Researcher: This site on pantetheine-phosphate adenylyltransferase from Bacillaceae combines a helix carrying greasy and charged side chains with a strand offering backbone hydrogen bonds. A binder has to cover the greasy parts without leaving polar groups unpaired.

The target sequence is: MKAIYPGSFDPITNGHIDIINRASEFFNEILVAGLVNSKKQYLFSTEERRQLIEQSFKDNKKVKVDTFEGLLVDYMKEHNYRAIIKGLRTVTD

The starting nanobody is: QVQLQESGGGLVQPGGSLRLSCAASGTILSLFNMGWYRQAPGKERELVASILSEDNFVYAESVEGRFTISRDNVKNTLYLQMNSLKPEDTAMYYCRDADTKSWGQGTQVTVSS

Predicted structure:
């Protein structure tokens, strides 16, 4: 089963990395999905956010990185992700 | 060794609610590596929800927004609150401890008019 972890990751933090590592116990693949919202200002560009995530997981083949704009549910259907990692305090943009 | 016992299943109409309980006994190592799975007839067992930390959870997309996983550390019990139940939620529901790779015997949930 593959899981998606949506968020701004602006930038990715050690807290995010800890959650992704814990989720690796349950899944074969985890997509760290950077949300792109044209109405939101980010500290880092989309490419900078992608690069920081990729660097954090360069030695972990379970972790994939992508960015997308639009509805999460549509993205998940298109790419066959059926599980969502969610935080109570970390609201995805 | 950990023993897991599910309860709270039953027959319910579409739109109804159930709360499943999983009582854990024996050596309890961690409540962060437990989750709920389900298996419908003729299908593979699938993850429904799990707890990663105090504040982080996993949900199957098909149940997200309708089901809530929780726990009671005093009672050593894992819960699954199931709201807005649909016929496709009909399955045997199992509690799992990932650390010991233990399964409960399951509790049946049937959603039918």
């Amino acid at each position: 089963m593959k899981a998606i972890y949506p968020g701004s990751f602006d930038p990715i933090t050690n807290g995010h990395i800890d959650i992704i590592n814990r989720a690796s116990e349950f899944f074969n693949e985890i997509l760290v999905a950077g949300l792109v919202n044209s109405k939101k200002q980010y500290l880092f560009s989309t490419e900078e956010r992608r690069q920081l995530i990729e660097q954090s997981f360069k030695d972990n083949k379970k972790v994939k990185v992508d960015t997308f704009e639009g509805l999460l549910v549509d993205y998940m259907k298109e790419h066959n992700y059926r599980a969502i990692i969610k935080g109570l305090r970390t609201v995805t943009d | 060794q950990v023993q897991l016992q599910e309860s709270g299943g039953g027959l319910v109409q579409p739109g109804g609610s159930l709360r499943l309980s999983c009582a854990a006994s024996g050596t309890i190592l961690s409540l962060f590596n437990m989750g709920w799975y389900r298996q419908a007839p003729g299908k593979e067992r699938e993850l429904v929800a799990s707890i990663l930390s105090e504040d982080n959870f996993v949900y199957a997309e098909s149940v997200e927004g309708r089901f809530t996983i929780s726990r009671d550390n005093v009672k050593n019990t894992l819960y699954l609150q199931m709201n807005s139940l649909k016929p496709e939620d009909t399955a045997m529901y199992y509690c799992r401890d990932a650390d010991t790779k233990s399964w409960g015997q399951g509790t049946q949930v049937t959603v039918s008019s």

How do they meet?

Modeller: Every structure and outcome here is computed, and none is measured. Numbering is sequential along each chain, with no antibody scheme. In the binder's CDR2, Asp55, Phe57 and Tyr59 pair backbone to backbone with target Leu88, Lys86 and Ile84, and framework Glu61 does likewise with target Arg82. Binder Leu47, Ser50, Leu52, Val58 and Ala98 gather around target Phe26 and Phe27.

Researcher: Would S53W/D55F make this binder worse or better?

Modeller: Far worse, in prediction. Binder Ser53 grazes target Ile19 and Arg22, and binder Asp55 bonds to the target backbone, but the variant cannot be placed reliably. Two aromatic rings may crowd this turn.

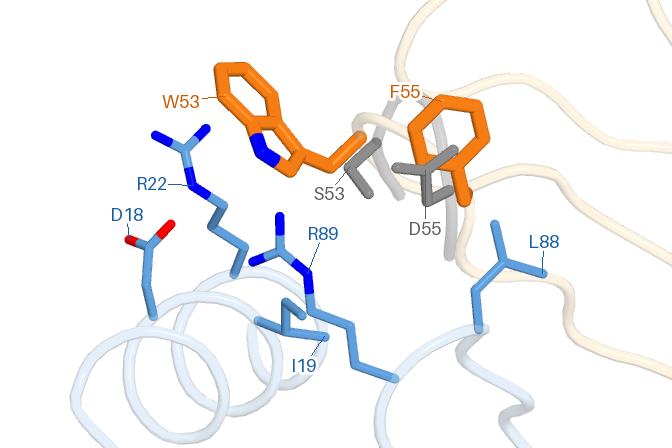
S53W/D55F near target Ile19, Arg22 and Leu88, with old side chains gray, new ones orange and target residues blue. Dashes in these pictures mark polar contacts in a single prediction; a bond that most other predictions lack is treated as absent in the text.

Researcher: Does S53G/Y59W impair binding?

Modeller: Yes, predicted binding is severely impaired, and no dependable pose emerges. Glycine might loosen the turn, or tryptophan might disturb the pairing with target Ile84. The starting design remains the running best.

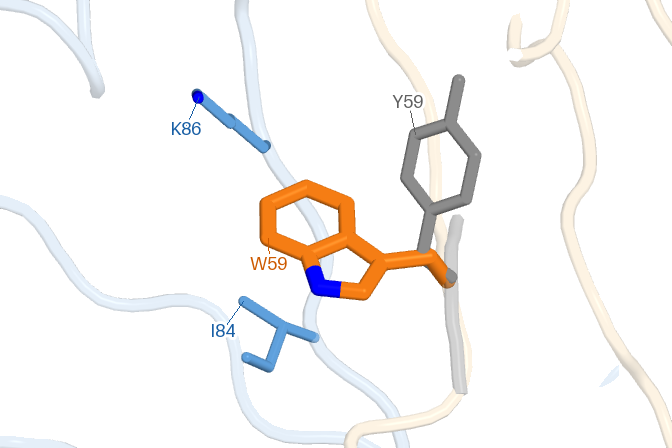
Y59W beside target Ile84 and Lys86.

Researcher: Quick check on N33F/E54R/F57W: gain, loss, or wash?

Modeller: A predicted loss. Originally binder Asn33 and Glu54 skim target Phe26 and Leu88, respectively, while binder Phe57 rests on that leucine. The variant's placement is uncertain, so no single substitution takes the blame.

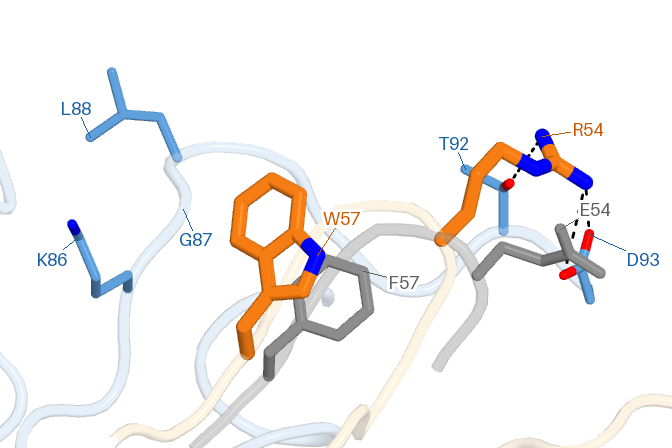
E54R/F57W near target Lys86, Gly87 and Leu88.

Researcher: Suppose S53T were present. Would the binder become poorer?

Modeller: No, it is predicted to be better, and becomes the running best. Binder Thr53 settles against target Ile19 and Arg22, which serine hardly reaches. That arginine also gains a hydrogen bond from binder Asn33 and packing from binder Leu52. The added methyl plausibly fills a small gap while preserving the hydroxyl.

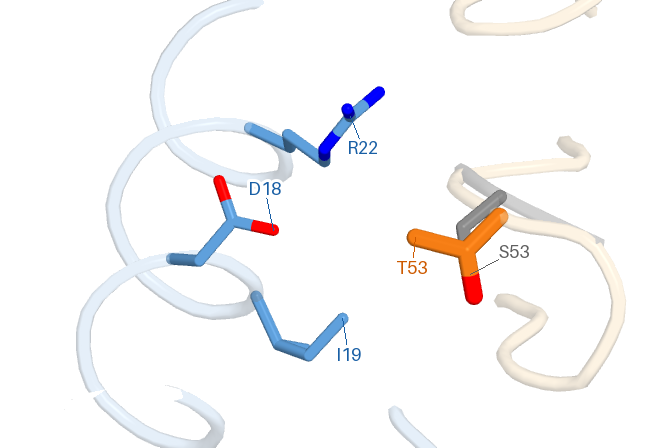
S53T beside target Asp18, Ile19 and Arg22.

Researcher: How does binding shift, if at all, with L29N/F57W/Y59D?

Modeller: Predicted binding shifts upward, and all three carry forward. Binder Asp59 keeps the backbone bond to target Ile84 and adds a salt bridge to target Lys86, which loses its bridge to binder Glu64. Binder Trp57 lies against target Lys86 and Gly87 instead of Leu88, and binder Asn56 gains a bond to the lysine's backbone. Binder position 29 makes no lasting contact. The new charge pair may help, but it is not isolated here.

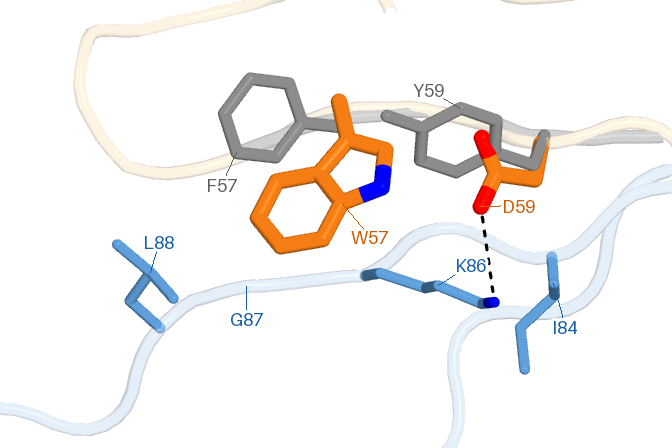
F57W/Y59D along target Ile84, Lys86, Gly87 and Leu88.

Researcher: Would L52T/R96Y make binding worse or better?

Modeller: Far worse, as modelled, with no trustworthy placement. Binder Leu52 nestles among target Arg22, Ala23 and Phe26, whereas binder Arg96 only brushes target Glu25 and Phe26. Shortening the leucine could sacrifice hydrophobic packing, though the tyrosine may contribute.

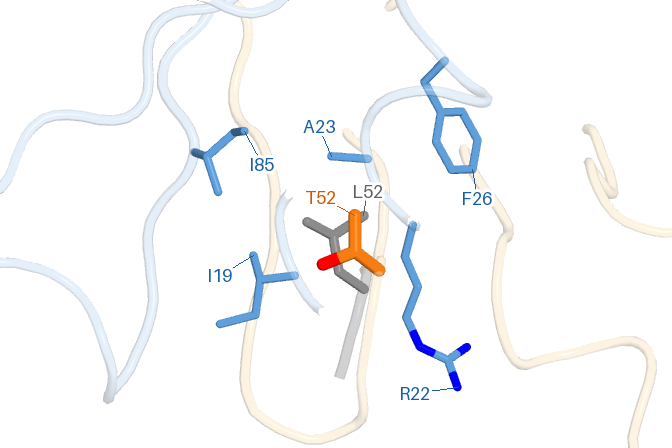
L52T among target Arg22, Ala23 and Phe26.

Researcher: Does T53I/N56D impair binding?

Modeller: Yes, heavily, according to the prediction. Binder Thr53 leans on target Arg22, and binder Asn56 touches target Ile19 and bonds to the target Lys86 backbone. The new contacts are unresolved, but isoleucine removes a hydroxyl, and aspartate may put a charge in unsuitable surroundings.

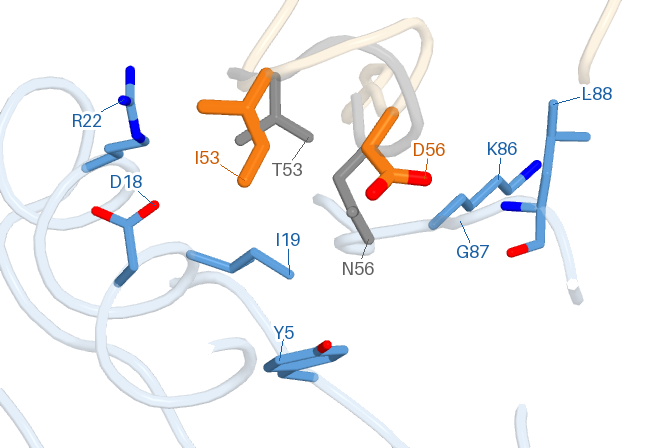
T53I/N56D laid onto the earlier design's pose, near target Ile19, Arg22 and Lys86.

Researcher: And S30G: gain, loss, or wash?

Modeller: A predicted wash, so the binder keeps Ser30. Neither residue contacts the target consistently from this CDR1 position.

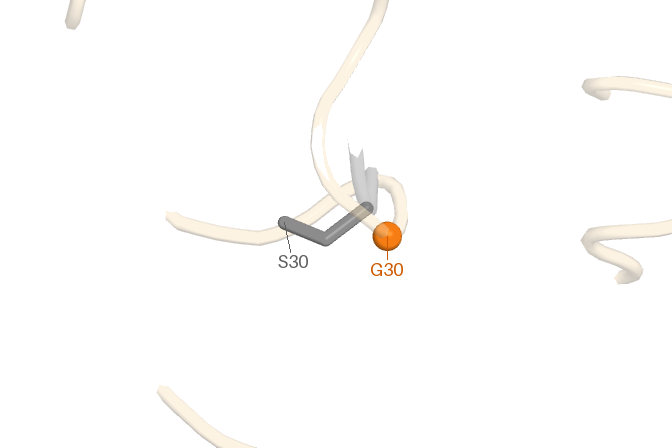
S30G, with no target residue close enough to draw.

Researcher: Suppose T53S/D59Y were present. Would the binder be poorer?

Modeller: Yes, much poorer in prediction. These reversions weaken the packing on target Arg22 and remove binder Asp59's salt bridge to target Lys86. Binder Asn33 also lets go of the arginine. Binder Glu64 regains its bridge to the lysine, apparently without making up the difference.

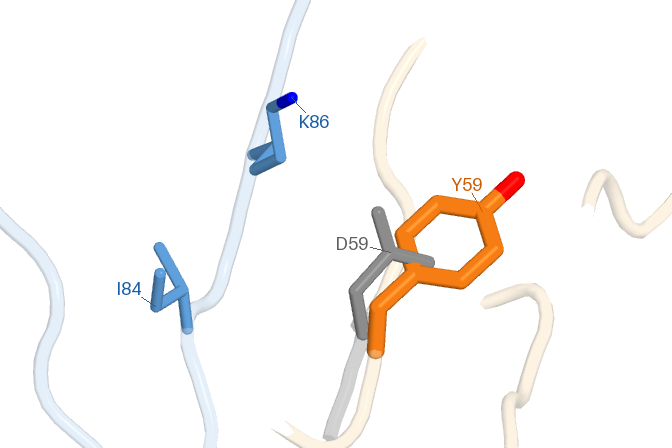
D59Y beside target Ile84 and Lys86.

Researcher: How does binding shift with W57F?

Modeller: Computed binding hardly shifts, and binder Trp57 stays. Phenylalanine keeps the backbone bond to target Lys86 and moves its packing to target Leu88, while binder Asn56 loses its hydrogen bond. Either ring seems adequate, which points toward Y59D for the earlier gain without excluding L29N.

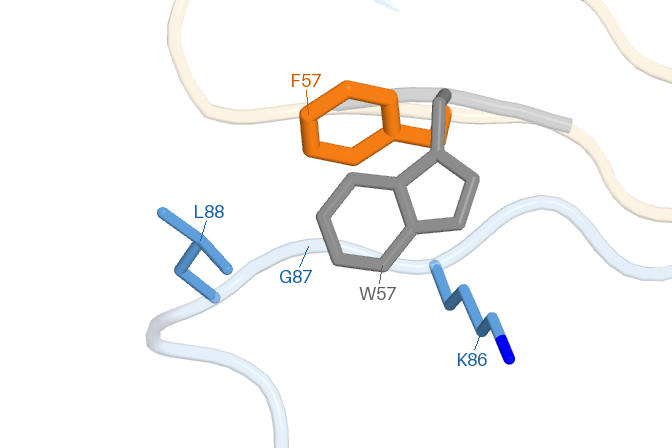
W57F beside target Lys86, Gly87 and Leu88.

Researcher: Hypothetically, is M34F/D55L/V58L worse or better?

Modeller: It is predicted to be far worse. Binder Val58 fits against target Phe27 and Ile85, binder Asp55 pairs with target Leu88, and binder Met34 grazes target Phe26. Larger greasy side chains may not fit, though without a credible pose that is conjecture.

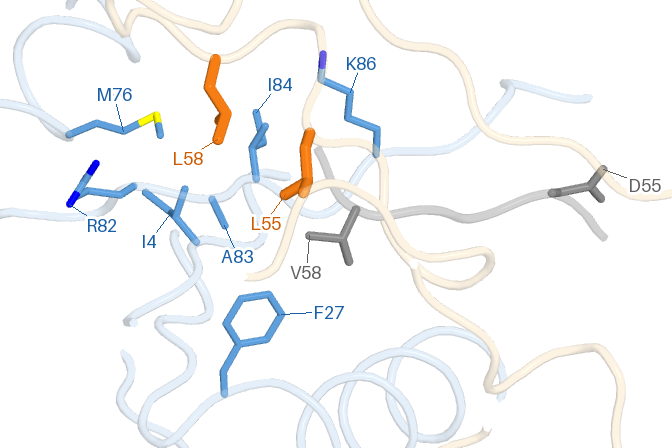
D55L/V58L laid onto the earlier design's pose, with target Phe27, Ile84 and Lys86.

Researcher: Does N56A/D99R impair binding?

Modeller: No, it improves predicted binding, and both substitutions join the running best. Binder Ala56 still touches target Ile19, despite giving up asparagine's bond to the target Lys86 backbone. Binder position 99 has no persistent contact either way. The contacts do not explain the gain, though alanine might be cheaper to bury than an amide.

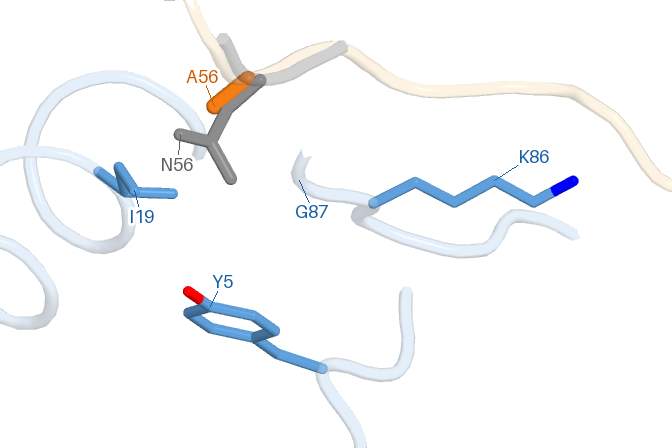
N56A near target Tyr5, Ile19 and Lys86.

Researcher: Gain, loss, or wash for N33L/G35R/S50D?

Modeller: A large predicted loss, leaving the complex undefined. Leucine cannot reproduce binder Asn33's side-chain hydrogen bonding to target Arg22. Binder Gly35 and Ser50 both lie by target Phe26, so their replacements may force charges against a hydrophobic ring.

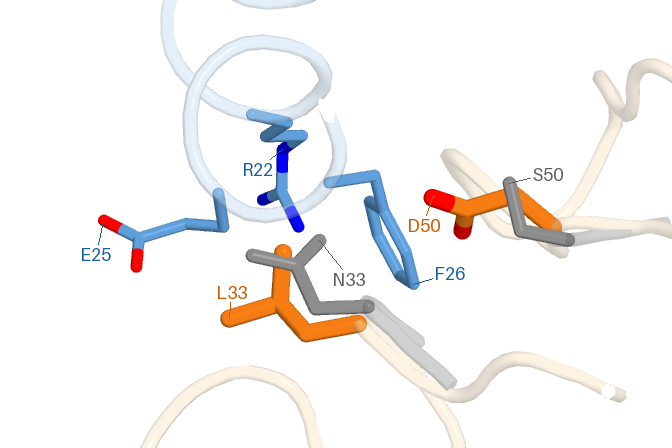
N33L/S50D laid onto the earlier design's pose, near target Arg22, Glu25 and Phe26.

Researcher: With S50M/D59L, would the binder become poorer?

Modeller: Yes, poorer, as computed. Although larger, binder Met50 makes less contact with target Phe26 than serine does. Binder Leu59 retains the backbone bond to target Ile84 but loses the packing and salt bridge with target Lys86. Binder Glu61 also loses a bridge to target Arg82, and new packing elsewhere seems not to compensate.

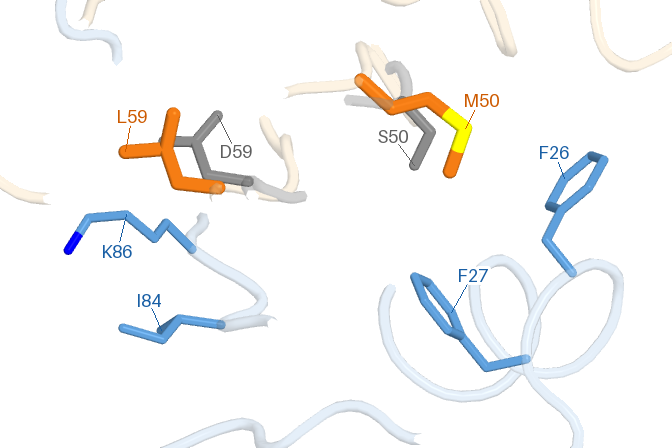
S50M/D59L with target Phe26, Phe27, Ile84 and Lys86.

Researcher: Which way, if any, does L52F/D55E shift binding?

Modeller: Sharply downward in the prediction, with no convincing pose. A ring may be too bulky for binder Leu52's place against the target helix. Glutamate keeps binder Asp55's charge, but could alter the turn that pairs with target Leu88.

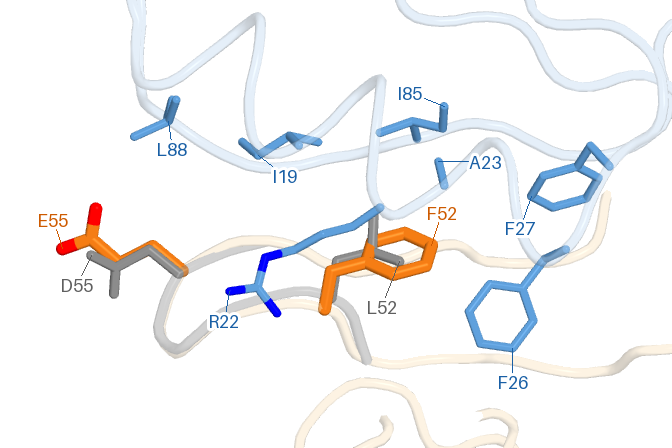
L52F/D55E near target Arg22, Ala23, Phe26 and Leu88.

Researcher: Would F32Y make it worse or better?

Modeller: Neither, by prediction, so binder Phe32 stays. Both rings only skim target Arg22. A salt bridge from binder Glu64 to target Lys86 reappears without evident benefit.

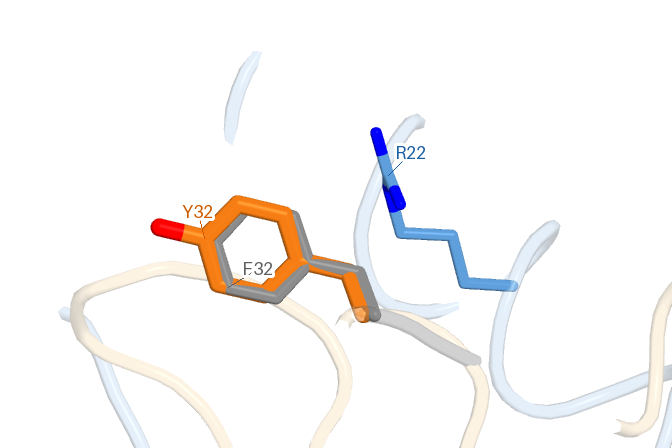
F32Y near target Arg22.

Researcher: Does T53E impair binding?

Modeller: Yes, modelled binding suffers greatly. Glutamate might seem a natural partner for target Arg22, yet threonine's packing there gives way to no reliable arrangement. The position may be too tight, or nearby target Asp18 may repel the charge.

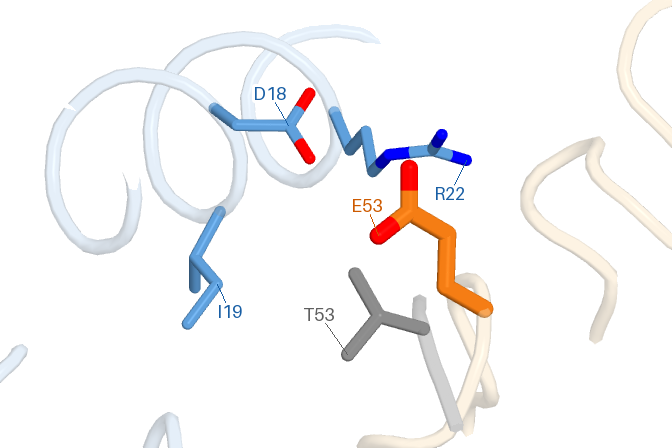
T53E laid onto the earlier design's pose, beside target Asp18, Ile19 and Arg22.

Researcher: Is I28T/A56N/D59Y a gain, loss, or wash?

Modeller: A computed loss. Binder position 28 has no stable contact, and either residue at binder position 56 touches target Ile19. Binder Tyr59 forfeits the salt bridge to target Lys86, binder Trp57 slips off that lysine, and binder Glu61 loses its bridge to target Arg82. Losing the aspartate is a plausible cause, though restoring the asparagine could also matter.

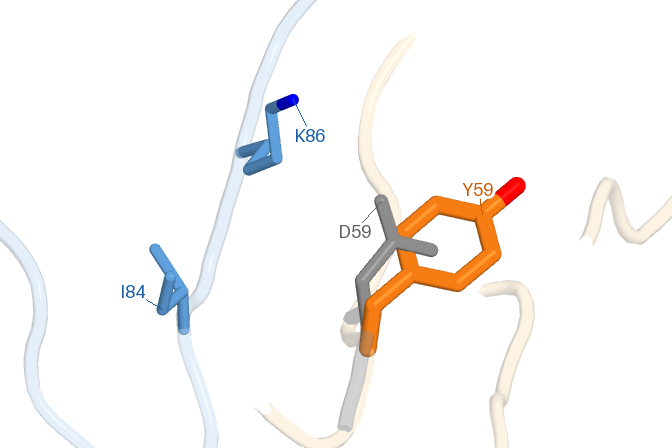
D59Y next to target Ile84 and Lys86.

Researcher: Suppose S30G were made in the present running best. Would it bind more poorly?

Modeller: No, it is expected to bind about as well. The position still has no regular target partner, and serine stays.

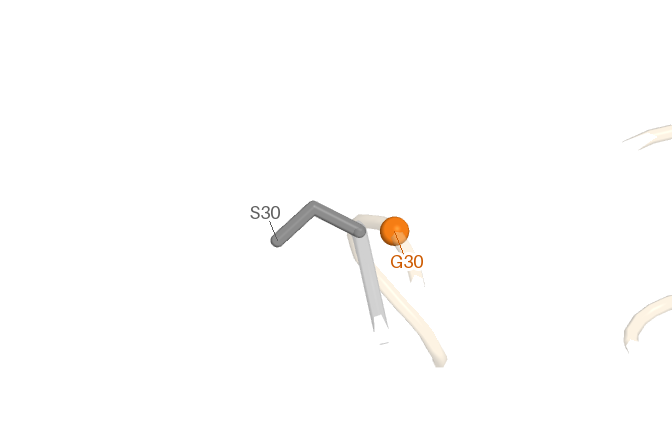
S30G, with no target residue near enough to show.

Researcher: Which design is best overall, and what does this target want?

Modeller: The best carries L29N/S53T/N56A/F57W/Y59D/D99R. It is predicted to bind far better than the start, with moderate confidence in its interface.

Its sequence is: QVQLQESGGGLVQPGGSLRLSCAASGTINSLFNMGWYRQAPGKERELVASILTEDAWVDAESVEGRFTISRDNVKNTLYLQMNSLKPEDTAMYYCRDARTKSWGQGTQVTVSS

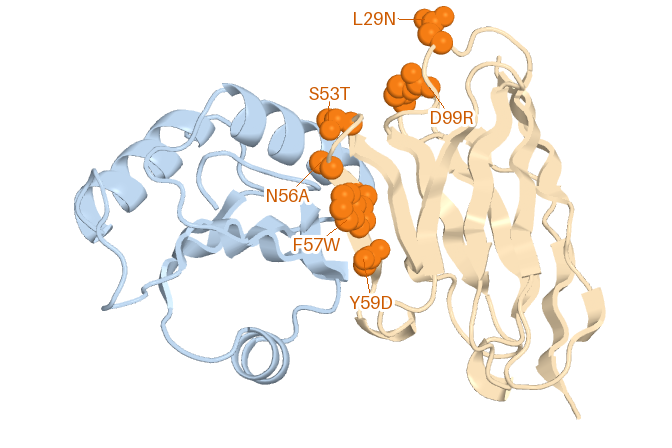
The final complex, with the target pale blue, the binder pale orange and side chains that differ from the start as orange spheres.

Modeller: The predictions favor backbone pairing from binder positions 55, 57, 59 and 61 to target Leu88, Lys86, Ile84 and Arg82. Along that stretch, binder position 57 accepts phenylalanine or tryptophan, and 59 appears to prefer aspartate facing target Lys86.

Against the helix, they favor binder Thr53, the only gain isolated by a single substitution, with binder Asn33 bonding to target Arg22 and binder Ala56 touching target Ile19. Binder Leu47, Leu52 and Val58 supply hydrophobic cover around target Phe26 and Phe27, alongside the binder's small Ser50 and Ala98.

They argue against glutamate at binder position 53. More tentatively, since these substitutions come in combination, they disfavor bulk at binder positions 53 and 55, resizing binder Leu52 or Val58, and placing charges against target Phe26.